The target is an EthD domain-containing protein from Monosporascus: MPATLVLAYPRGSNLDLTYYIDKHLPIALPALTRAGLVSWRVSKAAPGRDGQPASHEVFVFFEFEGVEQIARIAAPENAKANKDASEDLPNYSRLPPISWVVEETASAKLWTDVADCPRTGKEGRGRG

The starting design is an 85-residue minibinder: DDDSVSPSFFFQFLIQVIELLMRRKGIKDSKLLSELKSLLAEMESAEAAIAEDKGDKDAKARLKELAEKAPDLLAKLLKMIESKQ

Modelled complex:
């Protein structure tokens, strides 16, 4: 069952995205990769509804084949990499992230454009 | 600072993993999980004390001690789970 480690950096973190991607991820990814990381994404939050900054600035998604792989992050072989990644936090964020582990209990690849749902109406393709 | 230790958030998601794995294997309770949860609560308390007083050397020393113990408890817990059917 696919599982994701979700990190969210709260408002006030002032997260340095360039540093995070260029410097921090190279420190953190070796442990994640050894554990079985499938893919990662870093996403900036859109502004809040009332024109305020969102409650969280940046979301990071680390996808794994299962929750068992996430547990392998803690393996002794990763101790140095985990320590180095933890020590790097102040270099890119004023606040620690909030984290979740979520399992994919259901999913589907949905038809999200006209090409994927050609029979929903008269929406044939005029151009390709 | 002299706190080259993993913060409590690093271990928090691992408790979520452990609880999920225990649930799947039908393991209802474990003293090791209770110990780890108690250790993390102490880490959070030390972190809160440091946030109130950046010069609180006792809290910093306590956090370092706790963070050094947490990996061993995690490893024991994961090994216990793996040894169950």
């Amino acid at each position: 069952m696919p599982a994701t480690l979700v990190l969210a950096y709260p408002r006030g973190s002032n997260l340095d995205l360039t540093y995070y991607i260029d410097k921090h991820l190279p420190i953190a990814l070796p442990a994640l990769t050894r554990a079985g990381l499938v893919s990662w994404r870093v996403s900036k939050a859109a502004p809040g509804r009332d024109g305020q900054p969102a409650s969280h600035e940046v979301f990071v998604f680390f996808e794994f084949e299962g929750v068992e792989q996430i547990a392998r992050i803690a393996a002794p072989e990763n101790a140095k990499a985990n320590k180095d990644a933890s020590e790097d936090l102040p270099n890119y964020s004023r606040l620690p992230p909030i984290s979740w582990v979520v399992e994919e209990t259901a999913s589907a690849k949905l038809w999200t454009d006209v090409a994927d749902c050609p029979r929903t109406g008269k929406e044939g393709r005029g151009r390709g | 600072d002299d706190d080259s230790v993993s913060p409590s958030f690093f271990f928090q998601f691992l408790i979520q993993v452990i609880e999920l794995l225990m649930r799947r294997k039908g393991i209802k309770d474990s003293k090791l999980l209770s110990e780890l949860k108690s250790l993390l609560a102490e880490m959070e308390s030390a972190e809160a004390a440091i946030a109130e007083d950046k010069g609180d050397k006792d809290a910093k020393a306590r956090l370092k001690e706790l963070a050094e113990k947490a990996p061993d408890l995690l490893a024991k817990l994961l090994k216990m789970i793996e040894s169950k059917q």

All structures and binding effects here come from computation, not laboratory measurement. The binder lays its first helix across the target's helices and strands, with F9, F13 and V17 against nonpolar side chains and R24 reaching acidic ones. Its third helix adds L74 and L78. Each variant is compared with the parent, the best design so far. Mutations are always in the binder, and target residues are identified as such.

F9 packs against the target's L89, P96 and P97, and R24 forms salt bridges with its E68 and E103. How does F9L/R24Q affect the predicted thermodynamic favourability of binding?

It falls sharply, and the variant cannot be placed reliably. Losing the ring, the positive charge or both may be responsible.

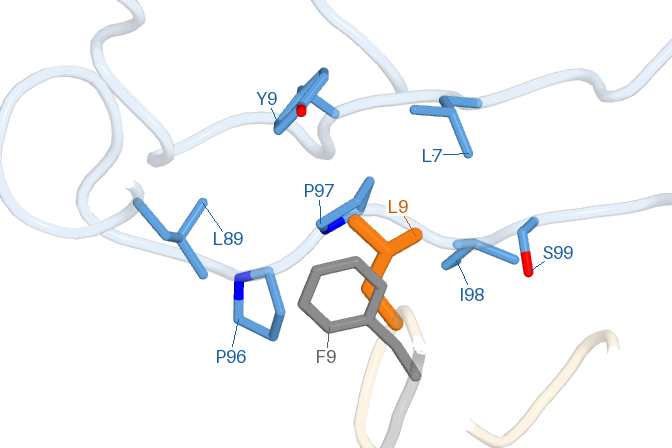
F9L, laid onto the parent's pose near the target's L89, P96 and P97, with the old side chain gray, the new one orange and target residues blue. Throughout, dashed lines are the polar contacts of just the one model drawn; the text counts only contacts that most of the models share.

R24M/L78E changes that arginine along with L78, which rests on the target's A71. Would this variant lose grip?

Yes, its predicted grip loosens greatly, leaving no dependable pose. Methionine cannot form salt bridges, and glutamate brings charge to a nonpolar contact; either could hurt.

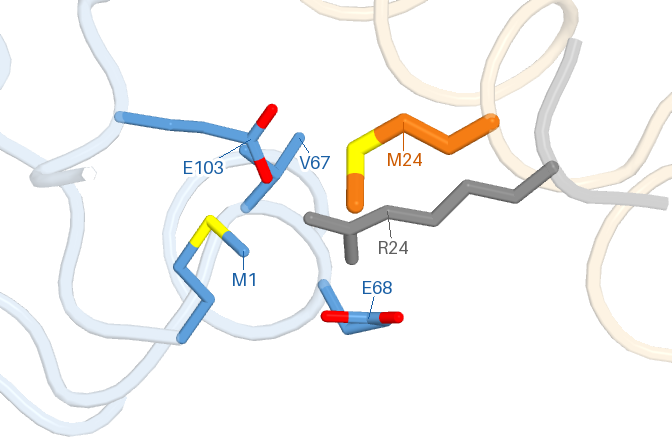
R24M beside the target's V67, E68 and E103.

F13 sits among the target's L5, I70, I73 and V101, while L78 meets its A71. Is F13L/L78M an improvement or a regression?

A predicted regression, with an uncertain pose. Leucine may underfill the ring's hydrophobic space, though L78M could contribute.

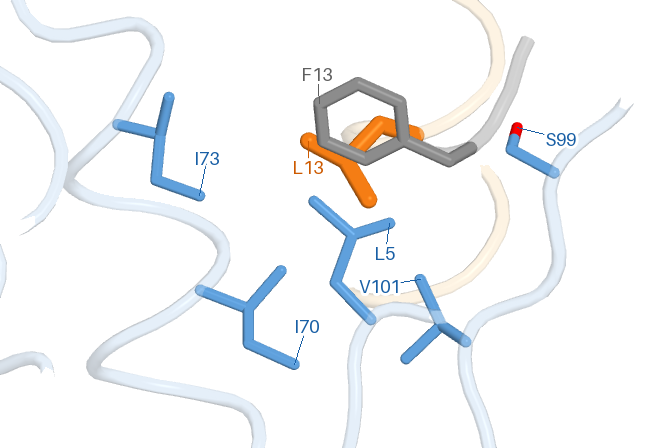
F13L among the target's L5, I70, I73 and V101.

V17 touches the target's V67, I70, A71 and V101, and L20 its V67 and E103. What does V17Y/L20T do to the favourability of binding?

The computed favourability drops steeply, and no clear binding mode emerges. Tyrosine may be too large for valine's place, while threonine offers less nonpolar surface than leucine.

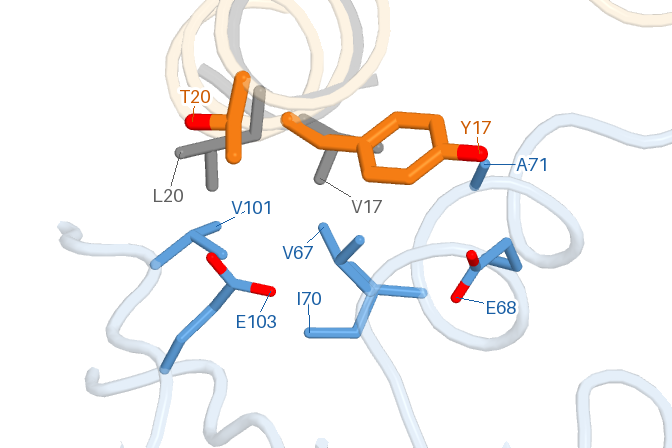
V17Y/L20T, laid onto the parent's pose near the target's V67, I70, A71 and E103.

S6, in the opening loop, grazes the target's K83 and S86, and L14 packs on its A74. Would S6Y/L14M weaken the grip?

No, the modelled grip tightens, and this becomes the parent. Y6 packs against and hydrogen-bonds to the target's N82, while M14 spans its A71 and A74. The binder's F9 and Q12 gain hydrogen bonds to the target's S99, although F9 leaves its L89 and P96. Both larger side chains plausibly cover more surface.

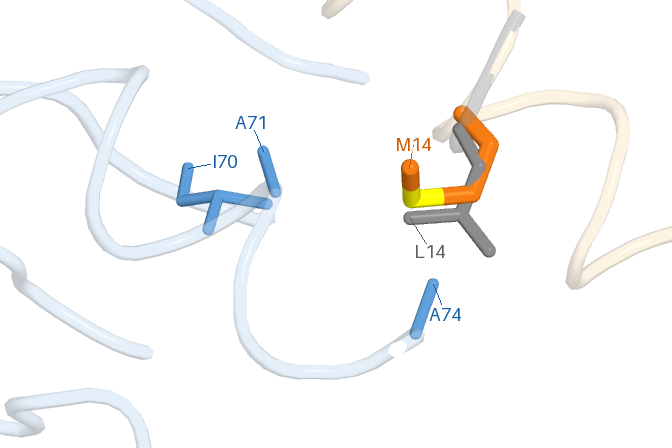
L14M beside the target's I70, A71 and A74.

F9 now rests on the target's P97, and V17 on its V67, I70 and A71. Is F9Y/V17L a step forward or back?

A long step back in predicted binding, without a trustworthy pose. Even an added hydroxyl or an extra carbon may crowd these sites.

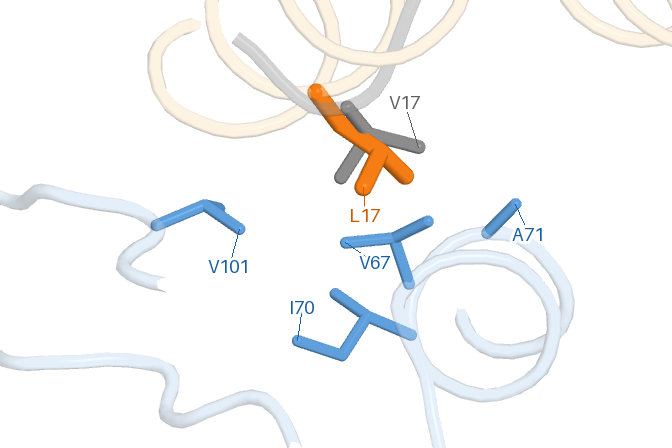
V17L among the target's V67, I70, A71 and V101.

Q12 hydrogen-bonds to the target's S99; Q16 bonds to the backbone of its S99 and V101 and packs on its W100. How does favourability respond to Q12F/Q16A?

It is predicted to fall greatly. F12 only brushes the target's S99, and A16 rests on its V101. Neither side chain can hydrogen-bond, which probably leaves the strand's polar groups short of partners.

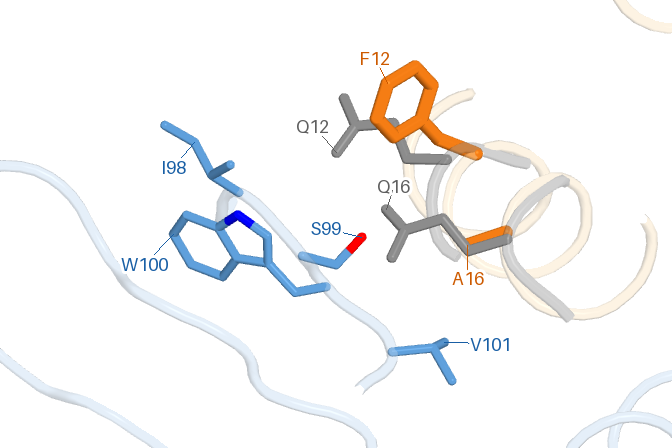
Q12F/Q16A along the target's S99, W100 and V101.

V17 meets the target's V67, I70 and A71, while L74 skims its A74. Would V17T/L74A lose grip?

No, the predicted grip stays about the same, and the parent is kept. T17 holds valine's contacts, probably because it shares that small, branched shape. The binder's A74 makes no lasting contact, suggesting that the leucine adds little in this parent.

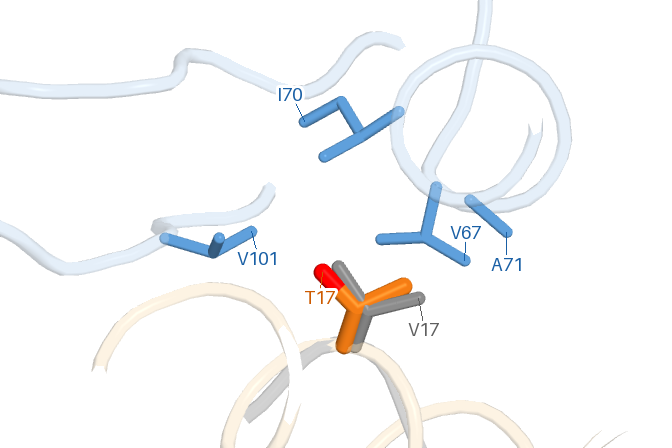
T17 replacing V17 among the target's V67, I70 and A71.

Q16 bonds to the target's strand backbone, and R24 pairs with its E68 and E103. Is Q16L/R24N an improvement or a regression?

A large predicted regression. L16 packs on the target's W100 and V101, while N24 hardly reaches its E103. Packing apparently cannot replace the lost polar interactions.

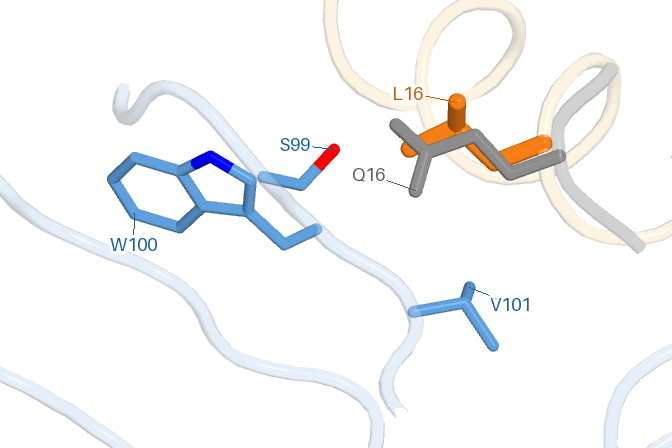
Q16L beside the target's S99, W100 and V101.

F10 lies on the target's A74, and L78 lightly touches its A71 and A74. How does F10L/L78W affect favourability?

The computed favourability goes far down. W78 packs on the target's A71, but L10 merely grazes its N82, and the binder's Y6 loses its hold there. The smaller residue at 10 or the bulk at 78 may shift the fit.

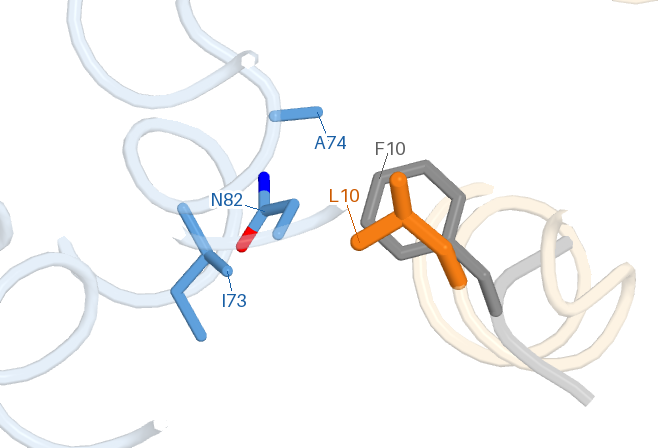
F10L near the target's I73, A74 and N82.

Q16V/R24M again replaces the backbone-bonding glutamine and the salt-bridging arginine. Would the grip slacken?

Yes, markedly, by prediction. V16 packs along the target's S99, W100 and V101, and M24 on its V67. Nonpolar contact again seems a poor substitute, though neither mutation is tested alone.

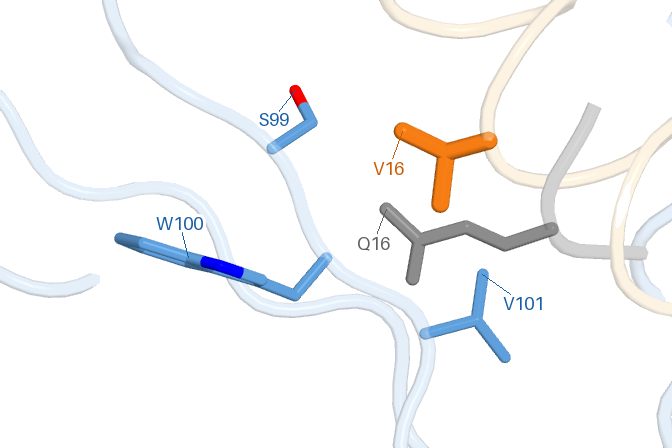
Q16V against the target's S99, W100 and V101.

S4 hydrogen-bonds to the backbone of the target's A79, and F13 packs on its L5, I70, I73 and S99. Is S4L/F13L a gain or a loss?

A loss in predicted binding. L4 trades the hydrogen bond for a faint touch on the target's P90, and L13 keeps only its L5. Both variants containing F13L fall behind, suggesting that this space suits the larger ring.

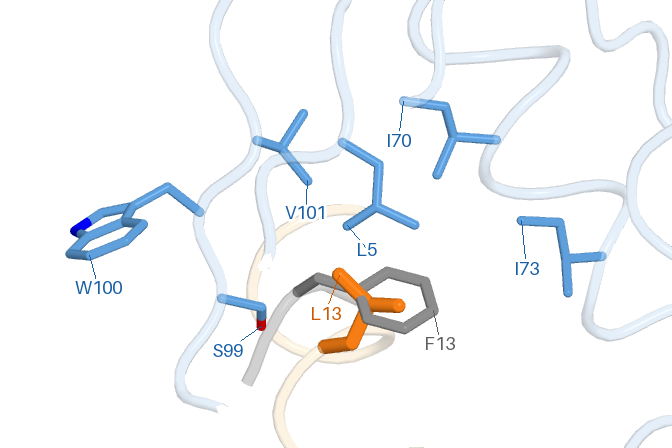
F13L near the target's L5, I70, I73 and S99.

In the opening loop, D1 has no stable contact and V5 brushes the target's S86. How does D1N/V5S change favourability?

The predicted favourability rises, making this the parent. N1 stays free, S5 meets the target's E87, and Y6 moves from its N82 to its L89 and P96. F10 also gains the target's I73. The loop may settle better, or removing a negative charge may help.

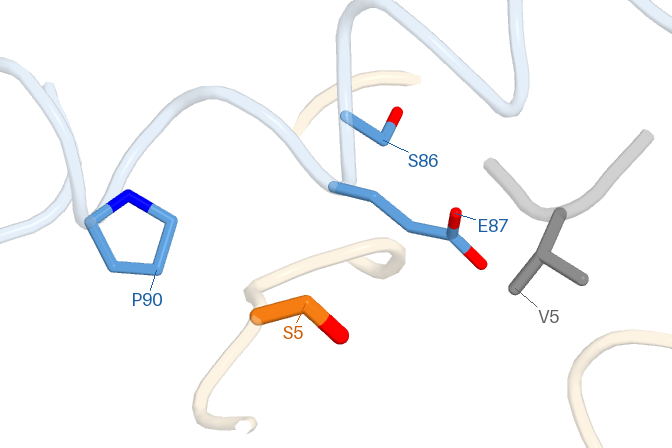
V5S near the target's S86, E87 and P90, with the old binder laid onto the new pose.

F10 now packs on the target's I73, A74 and N82, while Q12 only skims its P97 and S99. Would F10W/Q12A lose grip?

Yes, the modelled grip loosens greatly. W10 no longer meets the target's I73, and A12 has no persistent contact. With F10L also in a poorer variant, phenylalanine may be the best fit, although the accompanying mutations cloud this.

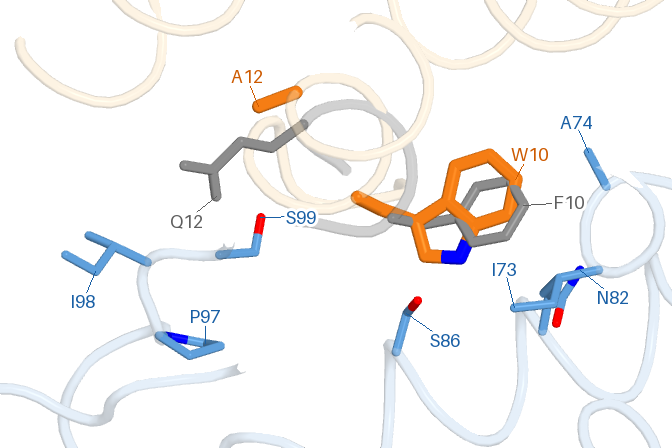
F10W/Q12A near the target's I73, A74, N82 and S99.

Neither I18 in the first helix nor the binder's E68 in the third has a steady contact. Is I18F/E68D an improvement or a regression?

A predicted improvement, and the new parent. F18 reaches the target's A71, and D68 grazes its K83. The binder's A75 gains the target's P76, and L78 its A71 and R72, though Q16 loses its hold on the target's W100 and V101. A broader nonpolar face may explain the gain.

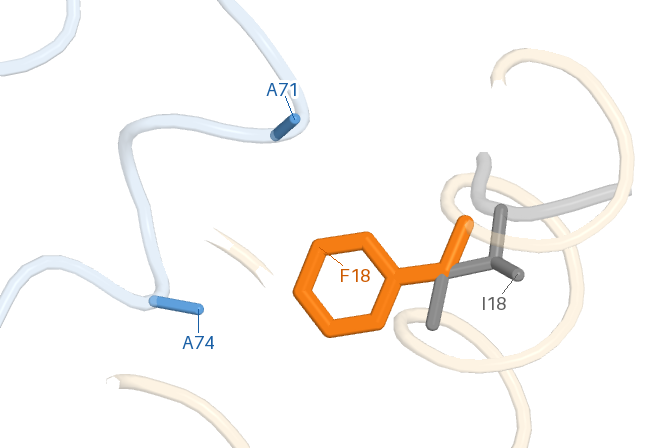
I18F beside the target's A71 and A74.

D68 lightly touches the target's K83, and E82 packs and forms a salt bridge with its R72. What happens to favourability with D68E/E82D?

It goes down in the prediction. The restored binder E68 makes no regular contact, while D82 keeps the salt bridge without the packing. Glutamate's extra length may matter at 82, but the reversal at 68 could also count.

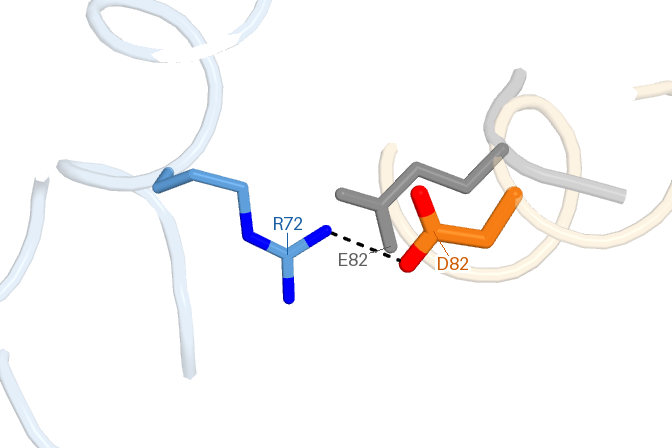
E82D beside the target's R72.

L21 packs on the target's V67 and E68, and the binder's A75 on the target's P76. Would L21F/A75L loosen the grip?

Yes, the predicted grip weakens sharply. Both keep their partners and F21 adds the target's A71, but F13, M14 and L78 lose contacts. The added bulk may prop the surfaces apart.

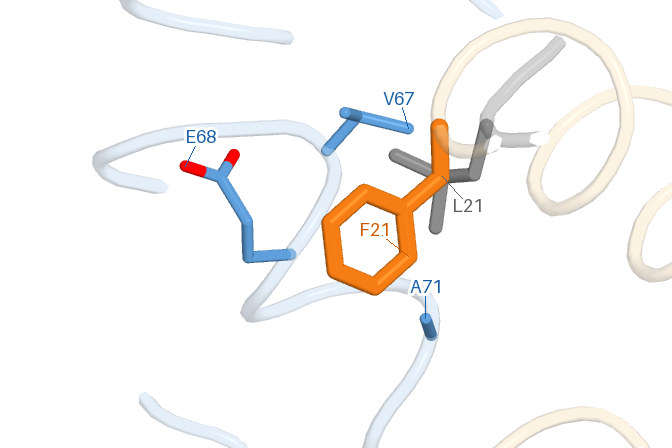
L21F beside the target's V67, E68 and A71.

The best design carries D1N/V5S/S6Y/L14M/I18F/E68D. It is predicted to bind far better than the start, with a confidently modelled interface: NDDSSYPSFFFQFMIQVFELLMRRKGIKDSKLLSELKSLLAEMESAEAAIAEDKGDKDAKARLKELADKAPDLLAKLLKMIESKQ

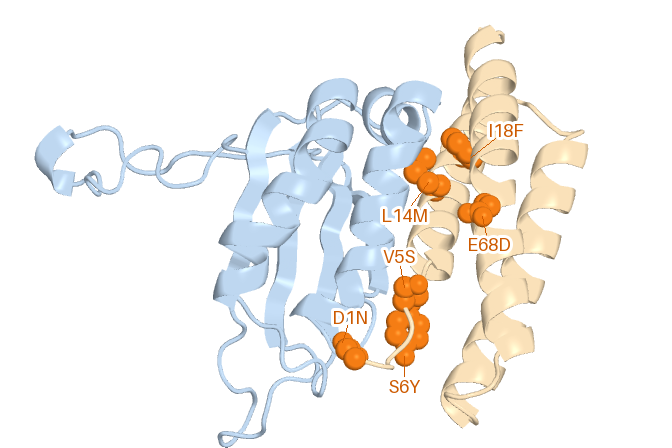
The final complex, with the target pale blue, the binder pale orange and side chains differing from the start as orange spheres.

The predictions favour an aromatic cluster: Y6 and F9 against the target's L89 and P96, F10 against its I73 and N82, and F13 against its L5 and I73. Around the target's A71, they favour M14, F18 and L78, with a small, branched residue at 17 and leucines at 20 and 21 on its V67. Charged partners suit the edges, with R24 for the target's E103 and E82 for its R72. Glutamine is the safer choice at 12 and 16, although its hydrogen bonds fade in later models.

Since the mutations come in pairs, each warning is tentative. The predictions argue against replacing the phenylalanines at 9, 10 and 13, enlarging 17, adding bulk at 21 and 75 together, or removing the charge at 24.